Designing a nanobody against a DUF861 domain-containing protein

The starting design is a nanobody (VHH) that sits against a DUF861 domain-containing protein from an Actinomycetes bacterium, mainly through its CDR3 loop, with support from CDR1. All structures and binding effects described here are computed, not measured.

Target sequence: MSGTTIPHLNVHDTEWAPMELGHESILYRSADRLRIAGTFKESGTLRLLMPFDEFVYVIAGTVTMTNHDVDQTFTAGPGEAFWVMQGSDVTWTMSDDFHDITVLISDTPMSG

Starting nanobody: QVQLQESGGGLVQPGGSLRLSCTASESLDDNVRVGWYRQISGKERELVARIKGSGSSTDYSDSVKGRFTITRDNTKNTVYLQMNSLKRGDTAVYYCNARVSFRSQDIHIWGQGTQVTVSS

The two are predicted to dock like this:
């Protein structure tokens, strides 16, 4: 019999913690640190080689994604979803009101 | 992916000066923190100096305060470490580092390192 509770939150009524690019509310972090789920309010532009897979569902605002590996660019707004694969060379351009819910999956332990 | 290249290391006498340069292969976003770490032989890498992409916020280790100055020239995608009043204890490999924070995860990009030797 499992003693683990089911974590849950309301993305519109949750406790926010500050982070570098905005605010976060973490729903779940696996014990092995390979999986994180949470909701984020971030803005700005950054380019990185993705250190994890990430499922994204946009709640508010917009994000423009540029995948430099194949010259793909798209913009996602509320109700749209996408998956970014670990190792992708991408630029995220997030509006000032950008808000999403995500799952992060890595083959190496994540911090935080 | 952004790549970092250090230069400016070398041999210098105690009391001397060196200027290290770290050039990024492309423009760095304002939210990227760029800095210098050093590895003294037999020790772990330690922070020396760090500057935010805007250039307005700097952070120095206690051992270098007043002697080292970090600056950033965004037109050249370059961060400089001016090292004055060098001491034998400053001998180390100096590494440029860019820190990107995303989803509360710190992603570090490291240069290859440049040797600084303070010796008479």
């Amino acid at each position: 019999m499992s003693g683990t509770t089911i974590p849950h939150l309301n993305v519109h009524d949750t406790e926010w913690a500050p982070m570098e690019l905005g605010h976060e509310s973490i729903l779940y972090r696996s014990a092995d640190r390979l999986r994180i789920a949470g909701t984020f309010k971030e803005s700005g532009t950054l380019r990185l080689l993705m250190p994890f897979d990430e499922f994204v569902y946009v709640i508010a605002g917009t994000v423009t994604m540029t995948n430099h590996d194949v010259d793909q660019t798209f913009t996602a707004g509320p109700g749209e979803a996408f998956w970014v694969m670990q190792g992708s060379d991408v630029t995220w351009t997030m509006s000032d009101d950008f808000h999403d819910i995500t799952v992060l999956i890595s083959d190496t332990p994540m911090s935080g | 992916q952004v790549q970092l290249q250090e230069s400016g290391g070398g041999l210098v006498q105690p009391g001397g000066s060196l200027r290290l340069s770290c050039t990024a292969s492309e423009s760095l976003d304002d939210n990227v923190r760029v800095g210098w770490y050093r590895q003294i032989s037999g020790k772990e890498r330690e922070l020396v100096a760090r500057i935010k992409g805007s250039g307005s916020s700097t952070d120095y280790s206690d051992s270098v305060k007043g002697r080292f100055t970090i600056t950033r020239d965004n037109t050249k995608n370059t961060v400089y470490l001016q090292m004055n009043s060098l001491k034998r204890g400053d001998t180390a490999v100096y590494y440029c580092n860019a820190r990107v924070s995303f989803r509360s995860q710190d992603i570090h990009i490291w240069g290859q390192g440049t040797q600084v030797t303070v010796s008479s």

Residues are numbered sequentially along each chain, not by an antibody scheme. Every mutation is in the binder, and each mutant is built from and compared with the current lead, the best design so far.

Problem: In CDR3, Arg103 forms salt bridges with target Glu42, Glu54 and Asp100, while Ile107 touches target Leu48 and Pro51. What do R103S and I107V do together?

Solution: Predicted binding is weaker, and no reliable pose emerges. Losing the charge that pairs with three acids is a plausible cause, though the mutations are not separated.

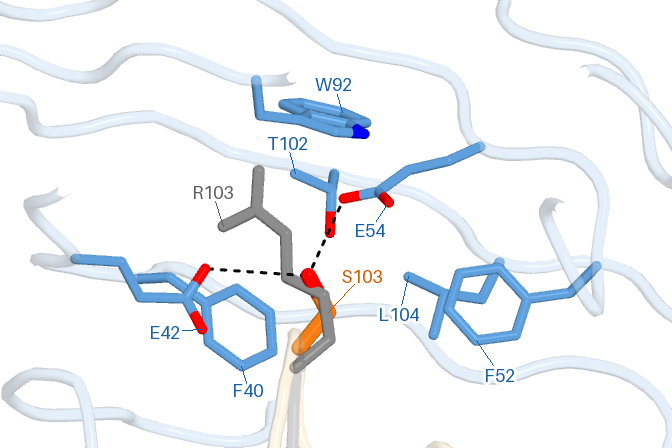
R103S near target Glu42 and Glu54, with the old side chain gray, the new one orange and target residues blue. These views use one predicted model apiece and draw its polar contacts as dashes; the description keeps to bonds found in a majority of the models.

Problem: Gly53 in CDR2 has no consistent contact with the target. How does G53L fare?

Solution: It comes out ahead in the prediction and becomes the current lead. Leu53 makes no lasting contact either, so the contacts do not explain the gain.

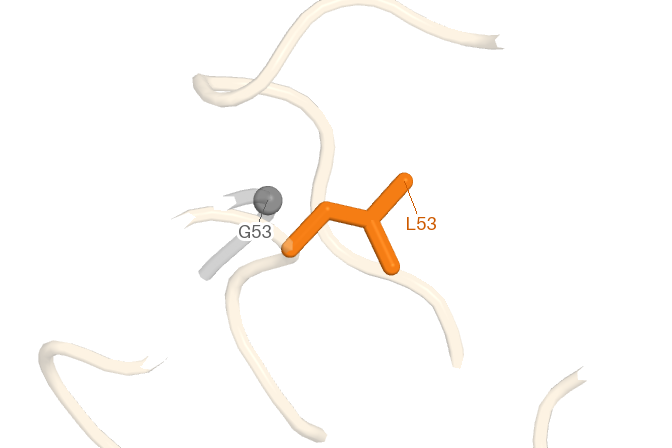
G53L, with no target residue close enough to draw.

Problem: Asp29 in CDR1 only grazes target Thr45 in this lead. What follows from D29F?

Solution: Predicted binding is about the same, so the lead stays. Phe29 rests against target Thr45 and Leu46, but binder Glu26 loses packing with target Arg47, perhaps offsetting this.

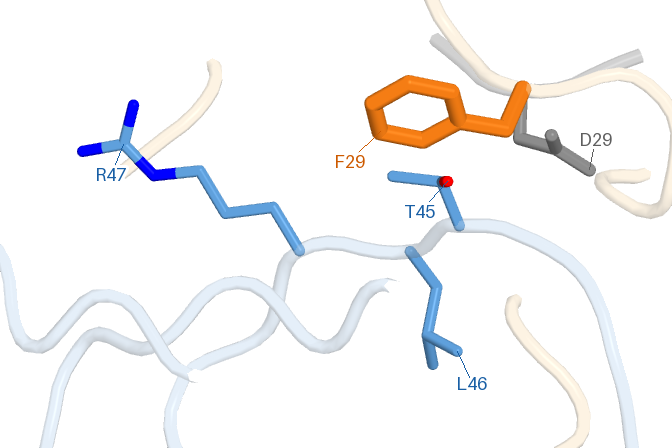
D29F beside target Thr45, Leu46 and Arg47.

Problem: Phe102 in CDR3 nestles among target Leu46, Leu48, Met50, Phe52 and Trp92. What happens with F102S?

Solution: The modelled interface deteriorates sharply. Ser102 hydrogen-bonds to target Glu42 but is probably too small and polar to fill this hydrophobic pocket.

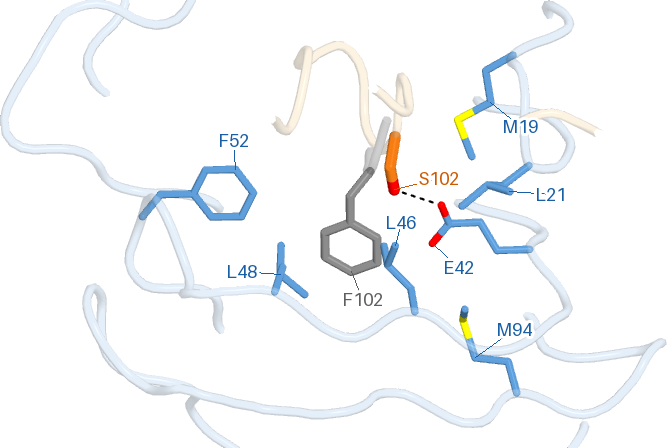
F102S among target Glu42, Leu46, Leu48 and Phe52.

Problem: With Phe102 in that pocket and Ile107 against target Leu48 and Pro51, what do F102Y and I107V do?

Solution: Predicted binding is stronger, and both are carried forward. Tyr102 retains the pocket contacts and adds a hydrogen bond to target Glu54, while Val107 keeps only Pro51. A hydroxyl suits an acid-edged pocket, but neither mutation can be credited alone.

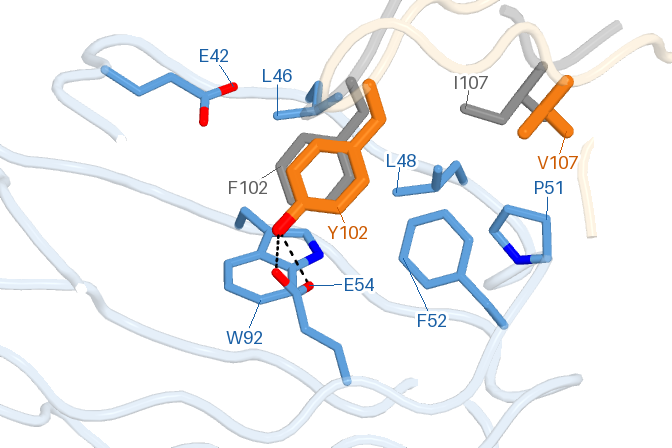
F102Y and I107V near target Leu48, Pro51, Glu54 and Trp92.

Problem: Glu26 in CDR1 forms a salt bridge with target Arg47. What is the effect of E26I?

Solution: The mutant comes out behind in the prediction. Ile26 lies against Arg47, but nonpolar contact apparently cannot replace the charge pair.

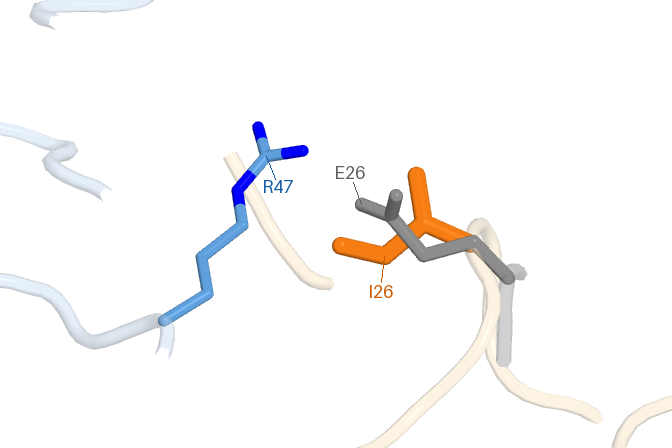
E26I beside target Arg47.

Problem: In CDR1, Asp29 now touches target Leu46 and hydrogen-bonds to the backbone of target Arg47, while Asn31 meets target Leu21. How do D29I and N31Y fare?

Solution: Predicted binding is much weaker. Ile29 contacts target Thr45 and Leu46 without the hydrogen bond, and Tyr31 still meets Leu21. Since Phe29 was tolerated earlier, the branching of Ile29 or the bulk of Tyr31 may be responsible.

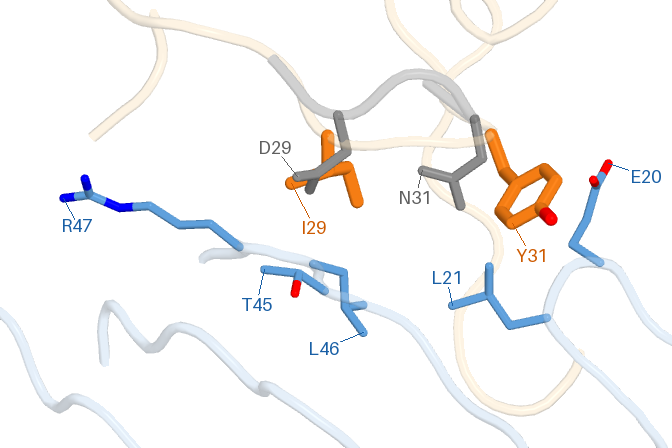
N31Y and D29I near target Leu21, Thr45, Leu46 and Arg47.

Problem: Lys52 in CDR2 pairs with target Glu20, and Val100 in CDR3 skims target Leu46, Arg47 and Leu48. What comes of K52P with V100I?

Solution: The modelled interface deteriorates. Ile100 settles against Leu48, and binder Arg99 takes up Glu20 as Pro52 loses contact. Proline may strain CDR2, though either mutation could be at fault.

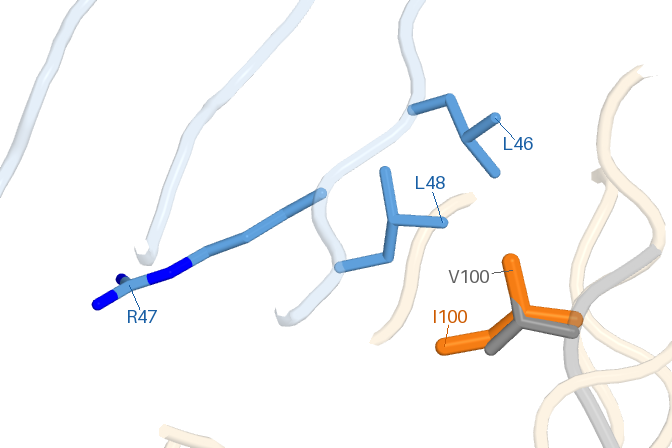
V100I beside target Leu46, Arg47 and Leu48.

Problem: Tyr102 fills the pocket and bonds to target Glu54, while Ser104 in CDR3 hydrogen-bonds to target Glu24. What do Y102F and S104G do together?

Solution: They come out behind in the prediction. Both hydrogen bonds vanish, and Phe102 exchanges target Met50 and Phe52 for Glu42 and Met94. Removing two polar anchors may let the loop slip.

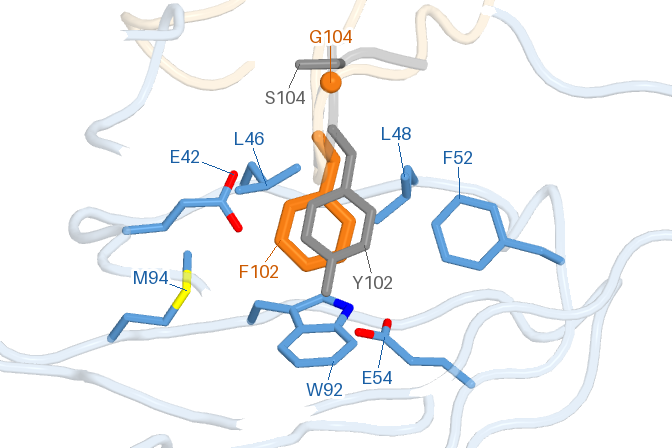
Y102F and S104G with target Glu42, Phe52, Glu54 and Met94.

Problem: Arg33 in CDR1 forms a salt bridge with target Glu20. How does R33Y compare?

Solution: The modelled interface improves, making this the current lead. Tyr33 only brushes Glu20, which now pairs with binder Arg99 and releases binder Lys52. Less crowding of positive charges around one acid may help.

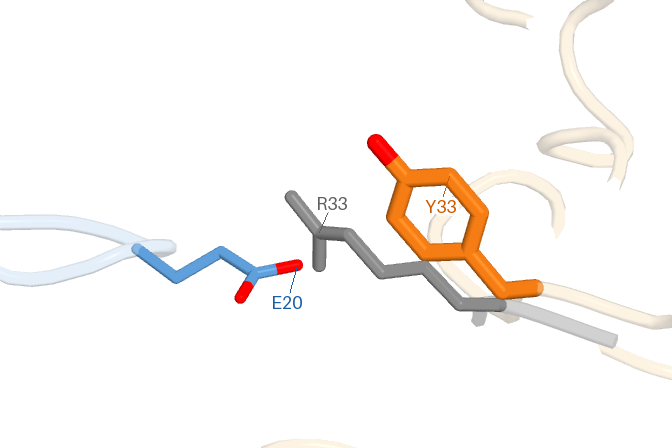
R33Y beside target Glu20.

Problem: Ser101 in CDR3 touches target Glu20, and Arg103 contacts target Phe40 and the three acids. What follows from S101G with R103W?

Solution: The mutant falls far behind in the prediction, with no dependable pose. As with Ser103, the lost positive charge is a likely reason, although Gly101 may also loosen the loop.

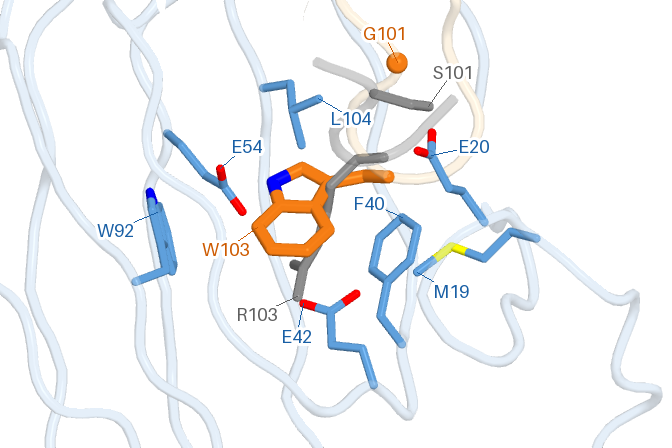
R103W and S101G near target Glu20, Phe40, Glu42 and Glu54.

Problem: Asp29 contacts target Leu46 and the backbone of target Arg47. What does D29Y do?

Solution: Predicted binding is essentially unchanged, and the lead stays. The binder shifts, and Tyr29 hydrogen-bonds to target Arg47 and Asp89. The binder's Glu26 salt bridge and Gln1 hydrogen bond are lost, suggesting an even trade.

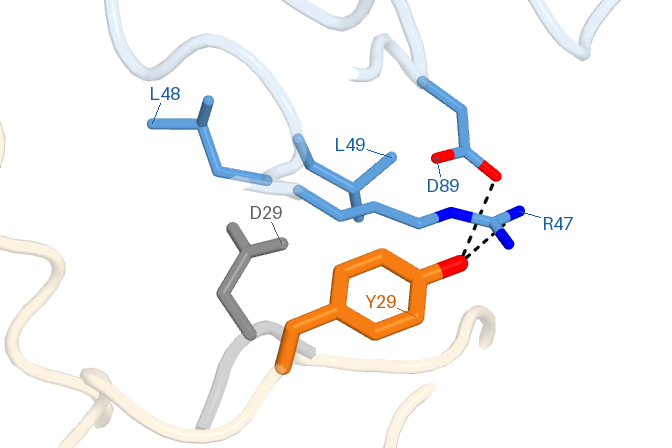
D29Y near target Arg47, Leu48 and Asp89, with the old binder laid onto the new pose.

Problem: Tyr102 occupies the pocket with its hydrogen bond to target Glu54. What about Y102F alone?

Solution: It comes out level in the prediction, and Tyr102 stays. Phe102 keeps all five hydrophobic partners, so the ring seems to matter more than the hydroxyl.

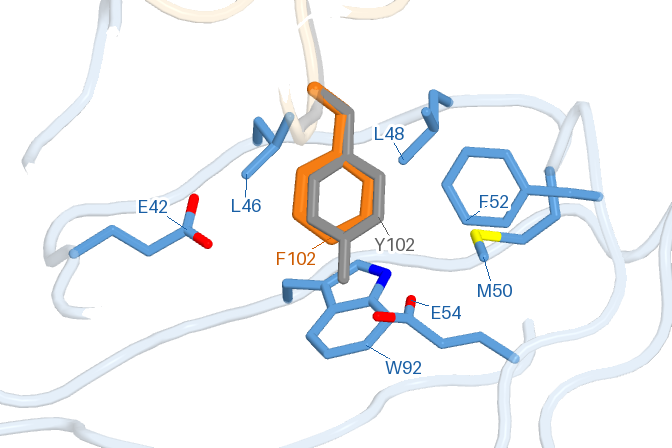
Y102F among target Leu46, Leu48, Phe52, Glu54 and Trp92.

Problem: Thr58 in CDR2 has no regular partner on the target. What is the effect of T58I?

Solution: The modelled interface holds steady, and the mutation is not kept. Ile58 also stays clear of the target, which probably explains the indifference.

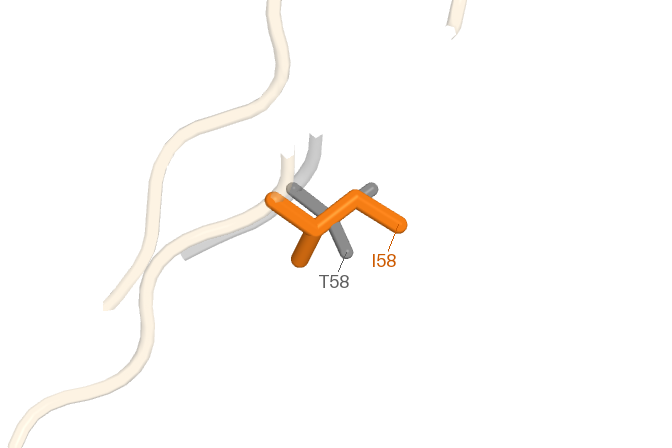
T58I, with no target residue within drawing range.

Problem: Ser104 hydrogen-bonds to target Glu24. How does S104G fare alone?

Solution: Predicted binding hardly changes, so Ser104 remains. Gly104 merely grazes target Met19 and Ser111. This bond and the Tyr102 bond each seem dispensable singly, although losing both hurt an earlier lead.

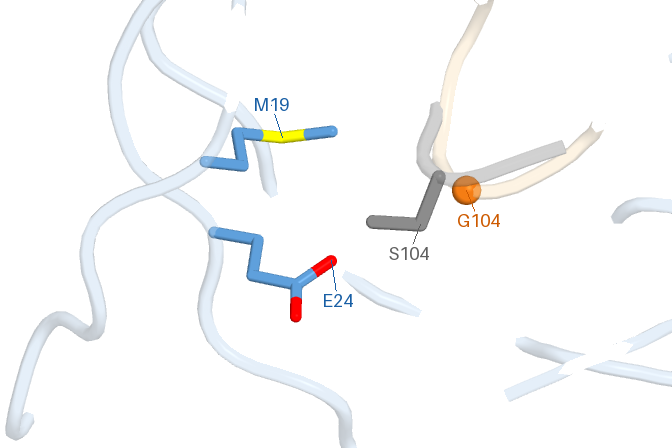
S104G near target Met19 and Glu24.

Problem: Glu26 pairs with target Arg47, and Ser104 with target Glu24. What happens with E26H and S104Q?

Solution: Predicted binding is weaker. Gln104 keeps the Glu24 bond and adds others to target Arg29 and Gly112, but His26 scarcely reaches Arg47. The lost salt bridge may outweigh these gains, in line with E26I, though Gln104 is untested alone.

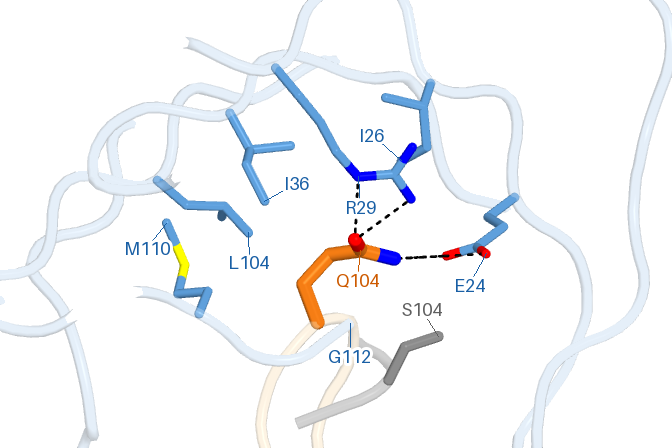
S104Q among target Glu24, Arg29, Ile36 and Gly112.

Problem: Asp29 bonds to the backbone of target Arg47, and Ser104 to target Glu24. What do D29Y and S104G do in combination?

Solution: The mutant comes out about even in the prediction and is not adopted. The binder shifts as with D29Y alone, Tyr29 bonding to target Arg47 and Asp89, while Gly104 makes only faint contacts. The same trade seems to apply.

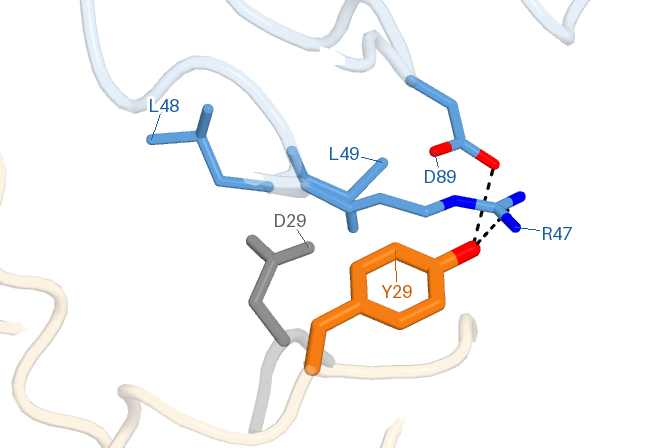
D29Y beside target Arg47 and Asp89, with the old binder overlaid on the new pose.

Problem: Val107 rests against target Pro51. What comes of V107M?

Solution: The modelled interface deteriorates. Met107 contacts target Leu48 instead, and binder Tyr102 loses touch with target Met50. The longer side chain may disturb the seating of CDR3.

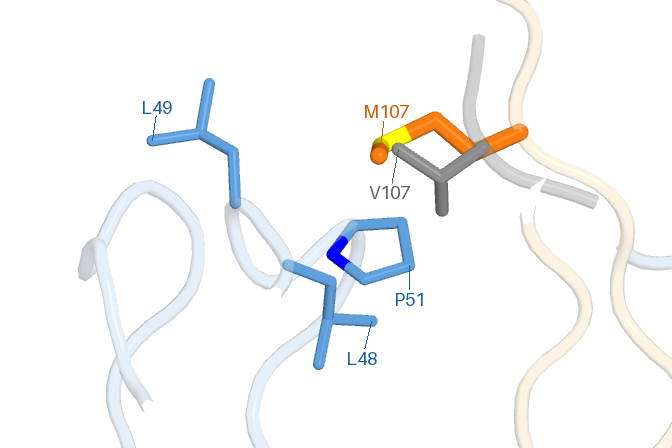
V107M near target Leu48, Leu49 and Pro51.

Problem: Gln105 in CDR3 touches target Phe52, Met110 and Ser111 and hydrogen-bonds to the Ser111 backbone. What does Q105L do?

Solution: Predicted binding is far weaker. Leu105 turns to target Ile36, the binder shifts, and its Glu26 salt bridge breaks. The glutamine amide probably helps fix the pose through a bond that leucine cannot make.

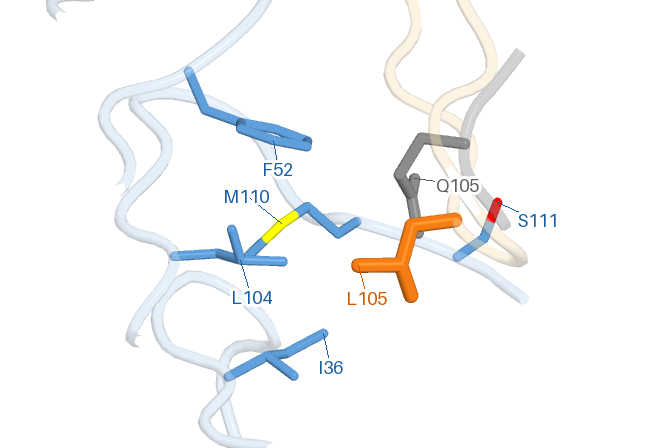
Q105L among target Ile36, Phe52, Met110 and Ser111.

The best design overall carries R33Y, G53L, F102Y and I107V. It comes out far ahead of the start in the prediction, with moderate confidence in its modelled interface.

Final nanobody: QVQLQESGGGLVQPGGSLRLSCTASESLDDNVYVGWYRQISGKERELVARIKLSGSSTDYSDSVKGRFTITRDNTKNTVYLQMNSLKRGDTAVYYCNARVSYRSQDVHIWGQGTQVTVSS

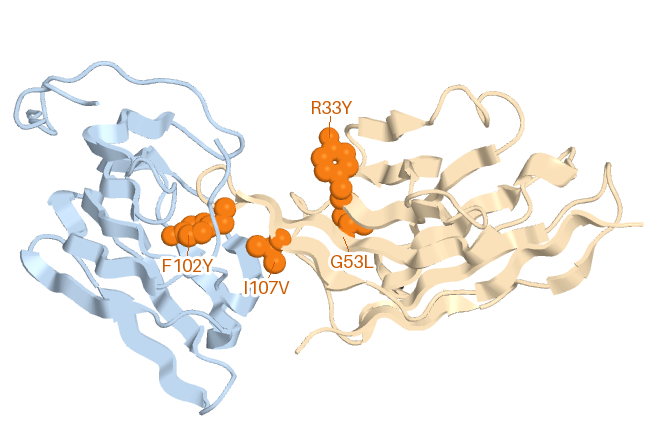
The final complex, with the target pale blue, the binder pale orange and the changed side chains as orange spheres.

The predictions favor a binder anchored by CDR3. Position 102 needs an aromatic ring, Tyr or Phe, for the pocket of target Leu46, Leu48, Met50, Phe52 and Trp92. Arg103 suits target Glu42, Glu54 and Asp100, although it was only replaced alongside other mutations. Gln105 supplies a hydrogen bond to the target backbone at Ser111, and a compact hydrophobic residue at 107 suits target Pro51. In CDR1, the models prefer acidic Glu26 opposite target Arg47, and Tyr over Arg at 33, leaving target Glu20 to binder Arg99.

Positions 29, 58 and 104 tolerate some change without predicted gain. The calculations argue against a small polar residue at 102, an uncharged one at 103, leucine at 105, methionine at 107, and giving up the charge at 26 merely for nonpolar contact.